Fitting a nanobody to the side of a helical bundle

A binder that lies across protein helices has to cover exposed nonpolar side chains while satisfying the hydroxyls and charges among them. This site on a four-helix bundle copper-binding protein from Xanthomonadales posed that problem, mixing leucine, methionine and tyrosine with serine, glutamate and lysine.

Target sequence: MLRFLNPSPDTASARAVEACLRCYSTCMSAGLLPYRGVSEAWLDDEVRQLLIVTAELCKVTAKYLRTGNSQAGALCAVCADLCSECADACDARGGLTECARDCRLCTSRSRDVARM

Starting nanobody: EVQLVESGGGVVQPGRSLRLSCAASGFTDEDNLFHWVRQAPGKGLEWIGNIMPDGSAVYNPSLKSLVTISRDDSTNTLYLQMNSLRAEDTAIYYCARDGEGPIIGFLLGHPFAYWGKGTLVTVSS

Predicted complex (target, then binder):
């Protein structure tokens, strides 16, 4: 019989921190590309705003997890939902494969913490 | 009390390499991204890449093969290594950092709360 392994709280939190910080970096990078001197119409304002808001939520979530804030689990639940929405928007737009991938991993890792 | 100070700029020949430094001090939040950006004469700002406290970096795809961003936490110093420099790499190079609060700079359309004064790199034969 296979034993289902639940990550320890430290391990699940560490995985969520790593995923959140990577998602923060990747979403921020995609949202910053208009500053290359190219047309500002490259991304819809709505998608760019979603990337930036998702990046900021991931940053705050990583901080709550690292500091052991008692609200980290609740914030992870919100972060997971937003990252899932962001990943879907990235796929619908096209050309944002790394963002979508990192957001989906962040969704999974954040939900692992939120379920504890 | 918060400072970002770039150094290492100067005149270099095409094809050479150059490493820029950014001394960071006064920051209390360890989770924020540090960025390298540049501005060539008569051009807008160009984002080069960023780096996390854990050393992972993300790059502008147009520059990815030419640059490496690294960090030394013991000295609070960020580095930009540039290889195979070309005349079009002539620019003022800045380091920058995200703000400490949620969302303020990005919602206002300005992505960086803290900037250095820049260091000039001139690539000329």
């Amino acid at each position: 019989m296979l034993r289902f392994l639940n990550p320890s709280p430290d391990t699940a939190s560490a995985r969520a921190v790593e995923a959140c910080l990577r998602c923060y970096s990747t979403c921020m990078s995609a949202g910053l590309l208009p500053y290359r001197g190219v047309s500002e119409a490259w991304l819809d304002d709505e998608v760019r705003q979603l990337l930036i808001v998702t990046a900021e939520l991931c940053k705050v979530t990583a901080k709550y997890l690292r500091t052991g804030n008692s609200q980290a689990g609740a914030l992870c639940a919100v972060c997971a939902d937003l990252c899932s929405e962001c990943a879907d928007a990235c796929d619908a737009r096209g050309g944002l494969t790394e963002c979508a991938r990192d957001c989906r991993l962040c969704t999974s890792r954040s939900r692992d913490v939120a379920r504890m | 009390e918060v400072q970002l100070v770039e150094s290492g700029g100067g005149v270099v020949q095409p094809g050479r390499s150059l490493r820029l430094s950014c001394a960071a001090s006064g920051f209390t939040d360890e989770d924020n991204l540090f960025h390298w950006v540049r501005q060539a004469p008569g051009k807008g700002l160009e984002w080069i890449g960023n780096i996390m406290p854990d050393g992972s970096a993300v790059y502008n795809p147009s520059l990815k093969s030419l640059v490496t961003i690294s960090r030394d936490d013991s000295t609070n110093t960020l580095y930009l290594q540039m290889n195979s420099l070309r005349a079009e790499d002539t620019a003022i190079y800045y380091c920058a950092r995200d703000g400490e609060g949620p969302i303020i700079g990005f919602l206002l359309g300005h992505p960086f709360a803290y900037w250095g004064k820049g260091t000039l790199v001139t690539v000329s034969s």

All structures and changes in binding were computed, and none was confirmed by measurement. Residues were numbered sequentially along each chain, without an antibody scheme. Each mutant was made from, and compared with, the parent sequence, meaning the best design so far.

The first mutant changed proline 102 to methionine and isoleucine 103 to arginine in the binder's CDR3 loop. The proline had grazed target Glu56, and the isoleucine had rested against it. Predicted affinity held steady, and the parent sequence was kept. Met102 now lay against that glutamate while Arg103 found no lasting partner, so gain and loss may have cancelled.

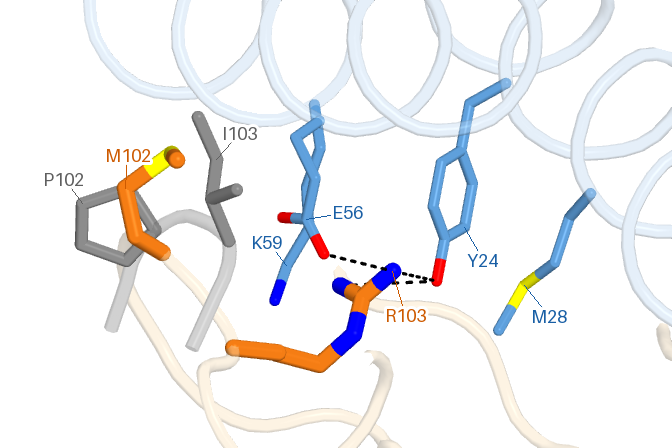
Proline 102 to methionine and isoleucine 103 to arginine near target Glu56, with old side chains gray, new ones orange and target residues blue. Dashes in these pictures mark polar contacts in a single prediction; some don't hold up in repeat predictions, and the text doesn't count them.

The same two neighbors of target Glu56 were mutated again, proline 102 to leucine and isoleucine 103 to leucine. Predicted affinity rose, and this became the parent sequence. In a shifted pose, Leu102 nestled among target Tyr24, Met28, Ala55 and Glu56, while Leu103 covered target Ile52 and Val53. Both leucines hydrogen-bonded to the glutamate through their backbone. The pair probably helped by burying nonpolar surface while giving the acid polar partners.

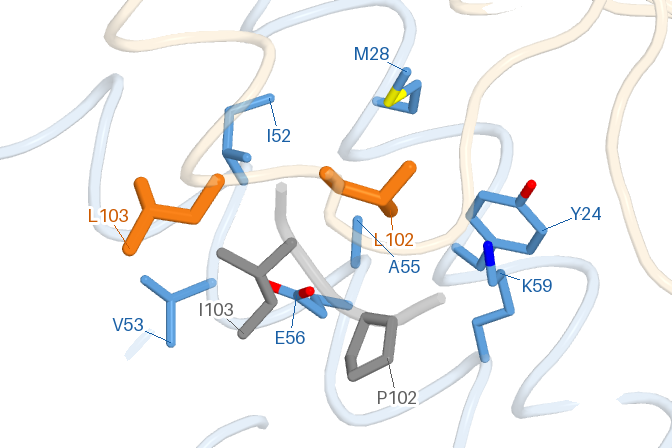
Proline 102 to leucine and isoleucine 103 to leucine near target Tyr24, Ile52 and Glu56, with the old binder laid onto the new pose.

Next came asparagine 32 to arginine in CDR1 and leucine 107 to glutamate in CDR3, at positions that had brushed target Tyr24 and Lys59, and target Gln49, respectively. The mutant lost predicted affinity and was dropped. Neither new charge found a firm partner, and binder Glu30 lost a salt bridge to target Arg66, but the contacts offered no clear cause.

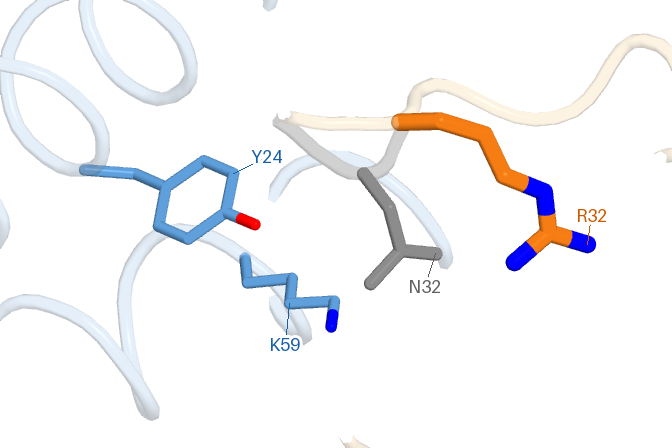
Asparagine 32 to arginine beside target Tyr24 and Lys59.

Proline 53 to alanine, at a CDR2 position without steady contacts, was combined with leucine 103 to isoleucine and phenylalanine 106 to leucine. Leu103 had covered target Ile52 and Val53, and Phe106 target Gly31, Leu32, Arg48 and Ile52. Predicted affinity fell sharply. The pose moved, Ile103 disengaged, and Leu106 kept only target Ile52, suggesting that shape mattered even among nonpolar side chains.

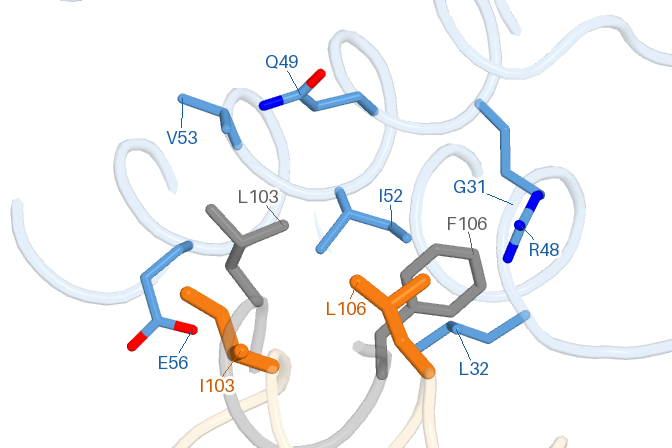
Leucine 103 to isoleucine and phenylalanine 106 to leucine near target Leu32, Ile52 and Val53.

Another mutant carried methionine 52 to threonine in CDR2, with aspartate 98 to tryptophan and leucine 102 to asparagine in CDR3. Met52 had leaned on target Arg22 and Ser25, Asp98 had hydrogen-bonded to target Tyr24, and Leu102 had pressed against that tyrosine. A steep fall in predicted affinity followed. The binder could not be placed reliably, leaving the cause unresolved.

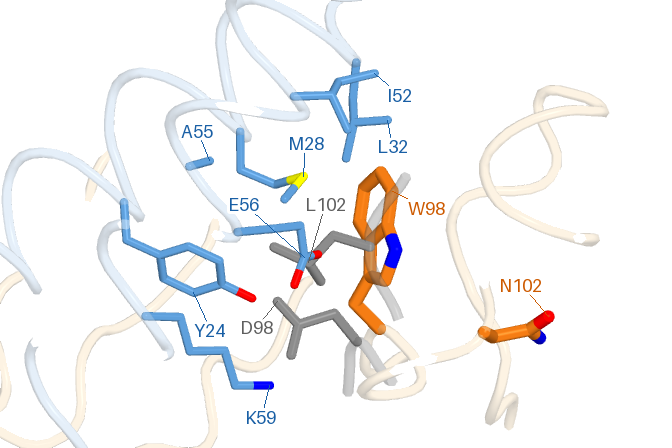
Aspartate 98 to tryptophan and leucine 102 to asparagine near target Tyr24 and Met28.

Aspartate 31 to serine, methionine 52 to aspartate and valine 58 to isoleucine were tried together. Asp31 had paired with target Arg66, Met52 had met target Arg22 and Ser25, and Val58 had skimmed target Ser25 and Ser29. Predicted affinity fell. The nanobody sat differently, with Ile58 against target Leu21, Tyr24 and Lys59, perhaps because the lost salt bridge and methionine packing had anchored the earlier pose.

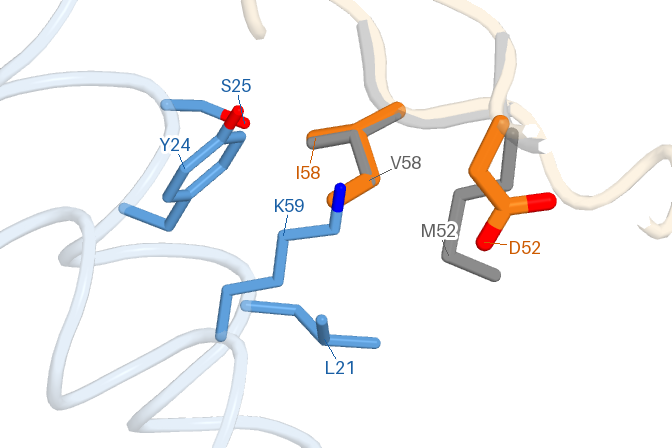
Valine 58 to isoleucine and methionine 52 to aspartate near target Leu21, Tyr24 and Lys59, with the old binder laid onto the new pose.

Phenylalanine 106 to leucine and proline 111 to leucine altered two CDR3 residues resting on target Leu32. Here predicted affinity fell. Leu111 kept that contact, but Leu106 traded its packing for a backbone hydrogen bond to target Tyr35, and the shifted binder loosened around target Tyr24. The broad aromatic ring may have braced the loop.

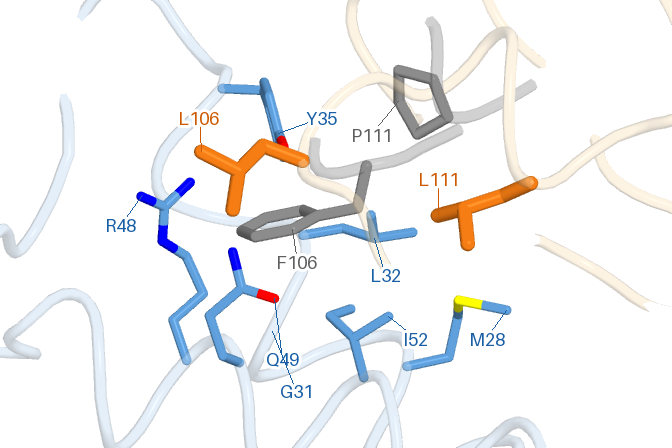
Phenylalanine 106 to leucine and proline 111 to leucine near target Leu32, Tyr35 and Ile52.

Histidine 35 to arginine in CDR1 accompanied leucine 102 to lysine. The histidine had only just reached target Met28, which the leucine contacted fully. Predicted affinity fell a long way, and no dependable pose emerged. Placing positive charges beside a largely nonpolar patch was plausibly costly.

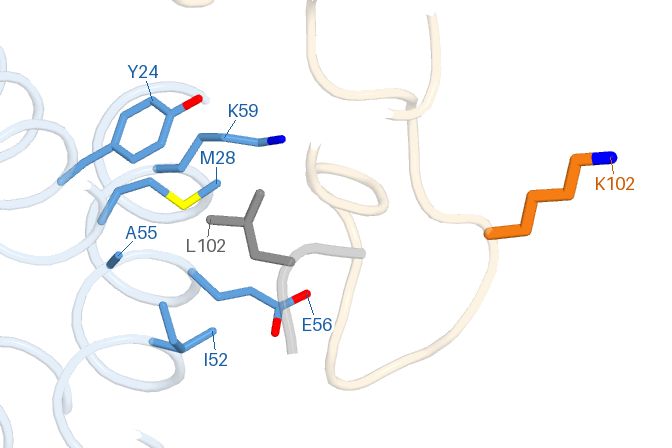
Leucine 102 to lysine, laid onto the parent's pose near target Tyr24, Met28 and Glu56.

The next mutations were leucine 33 to glycine, glutamate 100 to tryptophan and phenylalanine 106 to isoleucine. Leu33 in CDR1 had covered target Tyr24, Ser25 and Met28, Glu100 had paired with target Lys59, and Phe106 had spanned target Leu32 and Ile52. The fall in predicted affinity was large. No trustworthy pose remained, possibly because several supports were removed at once.

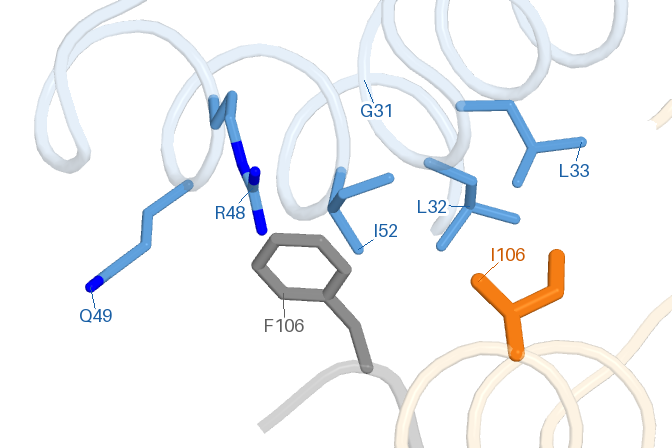
Phenylalanine 106 to isoleucine, laid onto the parent's pose near target Leu32, Arg48 and Ile52.

Asparagine 32 to tyrosine and valine 58 to asparagine were joined by proline 111 to leucine. Asn32 had lightly touched target Tyr24 and Lys59, Val58 in CDR2 had skimmed target Ser25 and Ser29, and Pro111 had rested on target Leu32. Predicted affinity rose, and all three entered the parent sequence. Tyr32 lay against target Lys59, Asn58 hydrogen-bonded to both serines, and Leu111 kept the proline's partner. Matching an amide to the hydroxyls and a ring to the lysine's long chain probably outweighed losses elsewhere, including binder Glu30's salt bridge, though no mutation was tested alone.

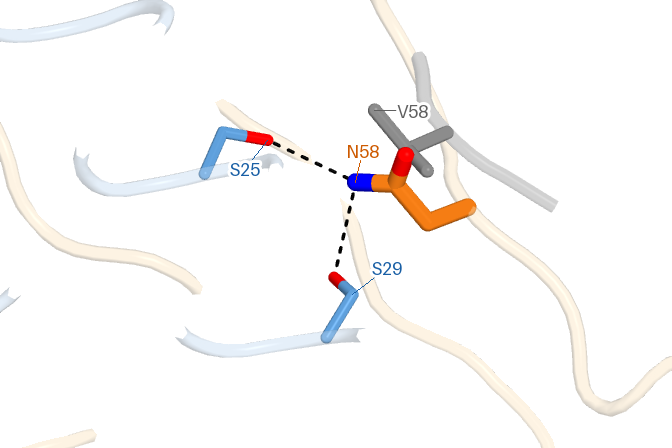
Valine 58 to asparagine beside target Ser25 and Ser29.

Glutamate 30 to aspartate, isoleucine 104 to leucine and histidine 110 to asparagine changed loop residues that now had no steady target contact. Predicted affinity was about level, so the parent sequence stayed. The replacements also made no lasting contact, which likely explained the indifference.

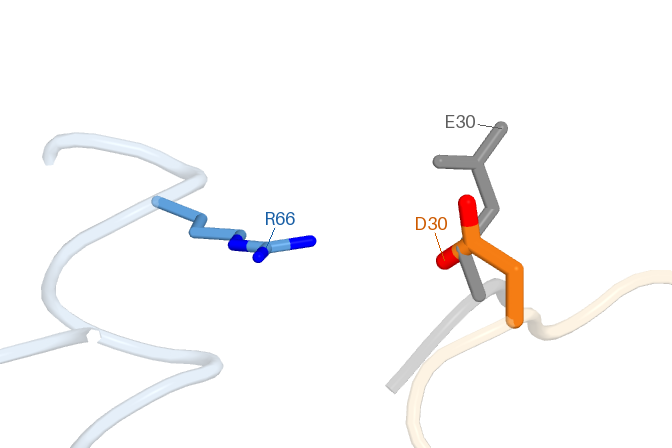
Glutamate 30 to aspartate near target Arg66.

Tyrosine 32 to phenylalanine, aspartate 98 to tryptophan and leucine 102 to aspartate followed. The first position had contacted target Lys59, and the other two target Tyr24. Predicted affinity fell steeply, with no reliable placement of the binder. A carboxylate at 102 may have been repelled by target Glu56, and the tryptophan may have crowded its neighbors.

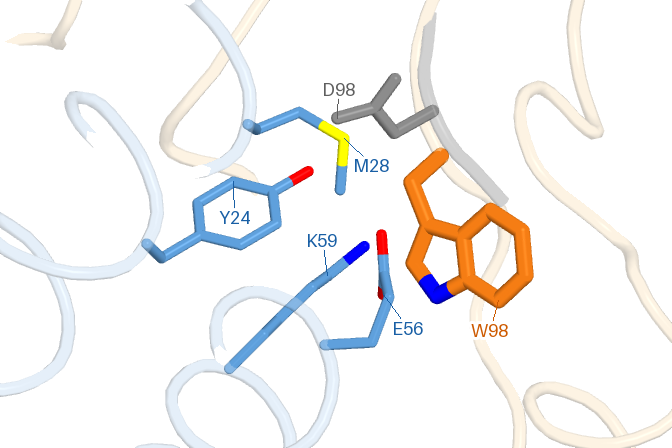
Aspartate 98 to tryptophan near target Tyr24, Met28 and Glu56.

Asparagine 50 to tyrosine and methionine 52 to glutamine in CDR2 came with glutamate 100 to tryptophan. Asn50 had hydrogen-bonded to target Ser29, Met52 had covered target Leu21, Tyr24 and Ser25, and Glu100 had by now paired with target Lys63. This brought a large fall in predicted affinity. The modelled pose was too uncertain to show why.

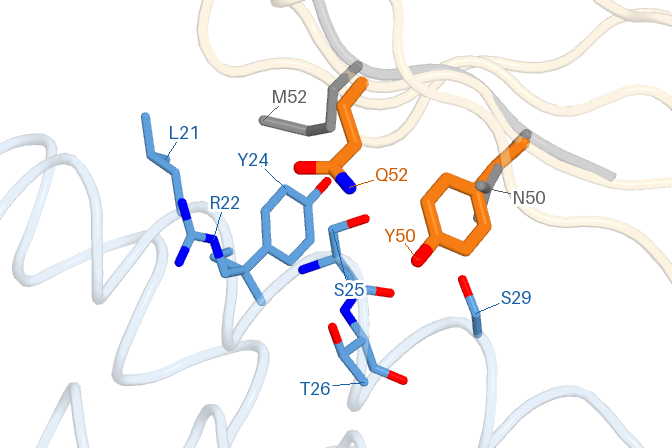
Asparagine 50 to tyrosine and methionine 52 to glutamine, laid onto the parent's pose near target Leu21, Ser25 and Ser29.

Another mutant combined asparagine 58 to leucine, tyrosine 59 to phenylalanine and glycine 101 to arginine. Asn58 had bonded to target Ser25 and Ser29, Tyr59 had lacked a steady partner, and Gly101 had grazed target Glu56. Predicted affinity fell. Leu58 rested on target Ser25 and Thr26, while the other replacements hardly engaged, making the lost hydrogen bonds a likely cause.

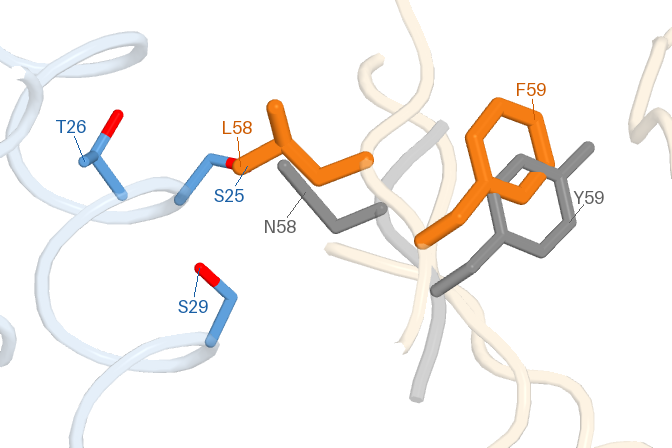
Asparagine 58 to leucine and tyrosine 59 to phenylalanine near target Ser25, Thr26 and Ser29.

Asparagine 58 to serine and leucine 102 to valine shortened the side chains facing the target's serine pair and its Tyr24 and Met28 patch, respectively. Predicted affinity fell heavily. Ser58 scarcely reached the serines, and Val102 only brushed target Glu56. Similar chemistry was apparently not enough without the length.

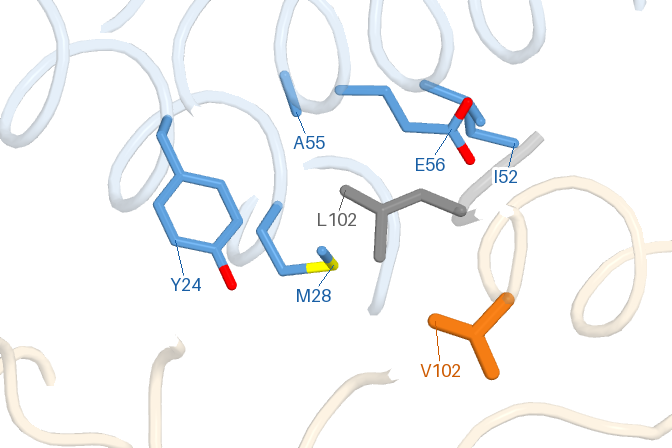
Leucine 102 to valine near target Tyr24, Met28, Ala55 and Glu56.

Aspartate 98 to tryptophan and glutamate 100 to arginine replaced the CDR3 acids bonded to target Tyr24 and Lys63, respectively. Predicted affinity fell far below the parent's, and no pose was convincing. Bulk at 98 and a positive charge facing lysine could both have contributed.

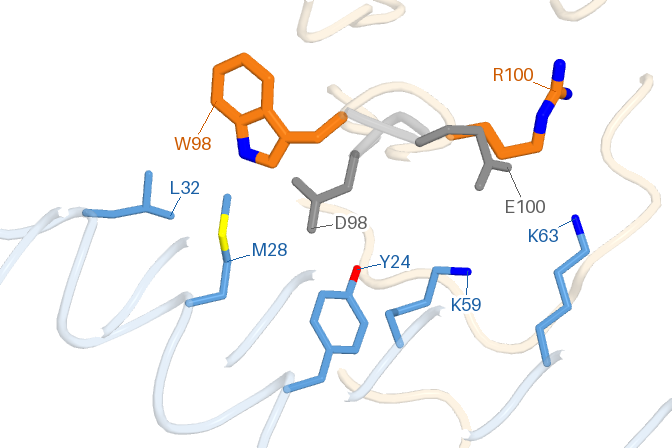
Aspartate 98 to tryptophan and glutamate 100 to arginine, laid onto the parent's pose near target Tyr24 and Lys63.

Aspartate 31 to tryptophan, histidine 35 to methionine and leucine 102 to tyrosine were made together. Asp31 had formed a salt bridge with target Arg66, His35 had grazed target Leu32, and Leu102 had sat among target Tyr24, Met28, Ala55 and Glu56. Predicted affinity fell sharply. Trp31 spread over target Leu21, Ala62, Lys63 and Arg66, but the pose shifted and Tyr102 made no steady contact. Its ring was perhaps too large for the leucine's place.

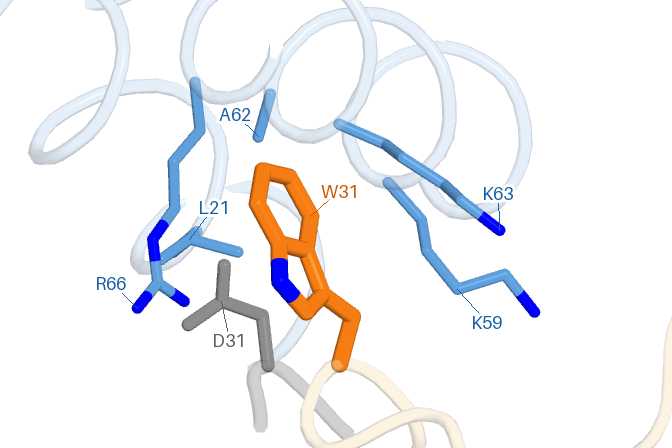
Aspartate 31 to tryptophan near target Leu21, Lys63 and Arg66.

The best design carried asparagine 32 to tyrosine, valine 58 to asparagine, proline 102 to leucine, isoleucine 103 to leucine and proline 111 to leucine. Its predicted affinity was far above that of the start, and its interface was modelled with moderate confidence.

Final nanobody: EVQLVESGGGVVQPGRSLRLSCAASGFTDEDYLFHWVRQAPGKGLEWIGNIMPDGSANYNPSLKSLVTISRDDSTNTLYLQMNSLRAEDTAIYYCARDGEGLLIGFLLGHLFAYWGKGTLVTVSS

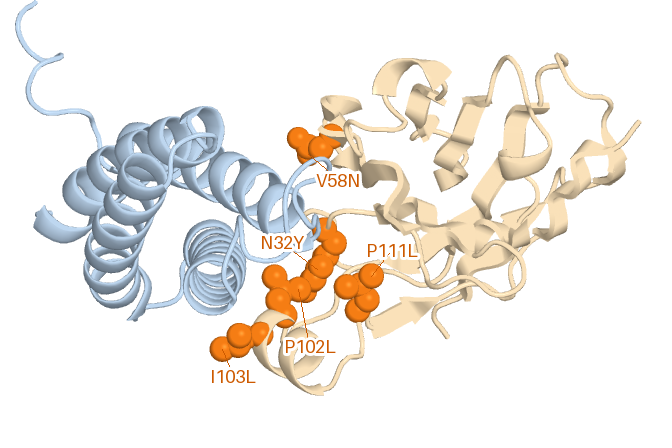
The final complex, with the target pale blue, the binder pale orange and side chains that differ from the start as orange spheres.

The predictions favored closely fitted nonpolar side chains at the center: binder Leu33 and Leu102 on target Tyr24 and Met28, Met52 on target Leu21 and Tyr24, and Leu103 and an aromatic Phe106 around target Ile52. Binder Trp47, Leu111 and Phe112 covered target Leu32. For the polar groups, they favored binder asparagines at 50 and 58 facing the target's serines, Asp98 bonded to target Tyr24, and acids at binder positions 29, 31 and 100 facing target Lys63 and Arg66.

Because mutations came in groups, lessons about single positions remained inferences. Still, predicted affinity fell sharply in every mutant that replaced Leu102, whether with a shorter, larger, polar or charged residue. The predictions also argued against tryptophan at binder positions 98 or 100, against losing Met52 or the ring at 106, and against exchanging the amide at 58 for a side chain that could not bond to both serines.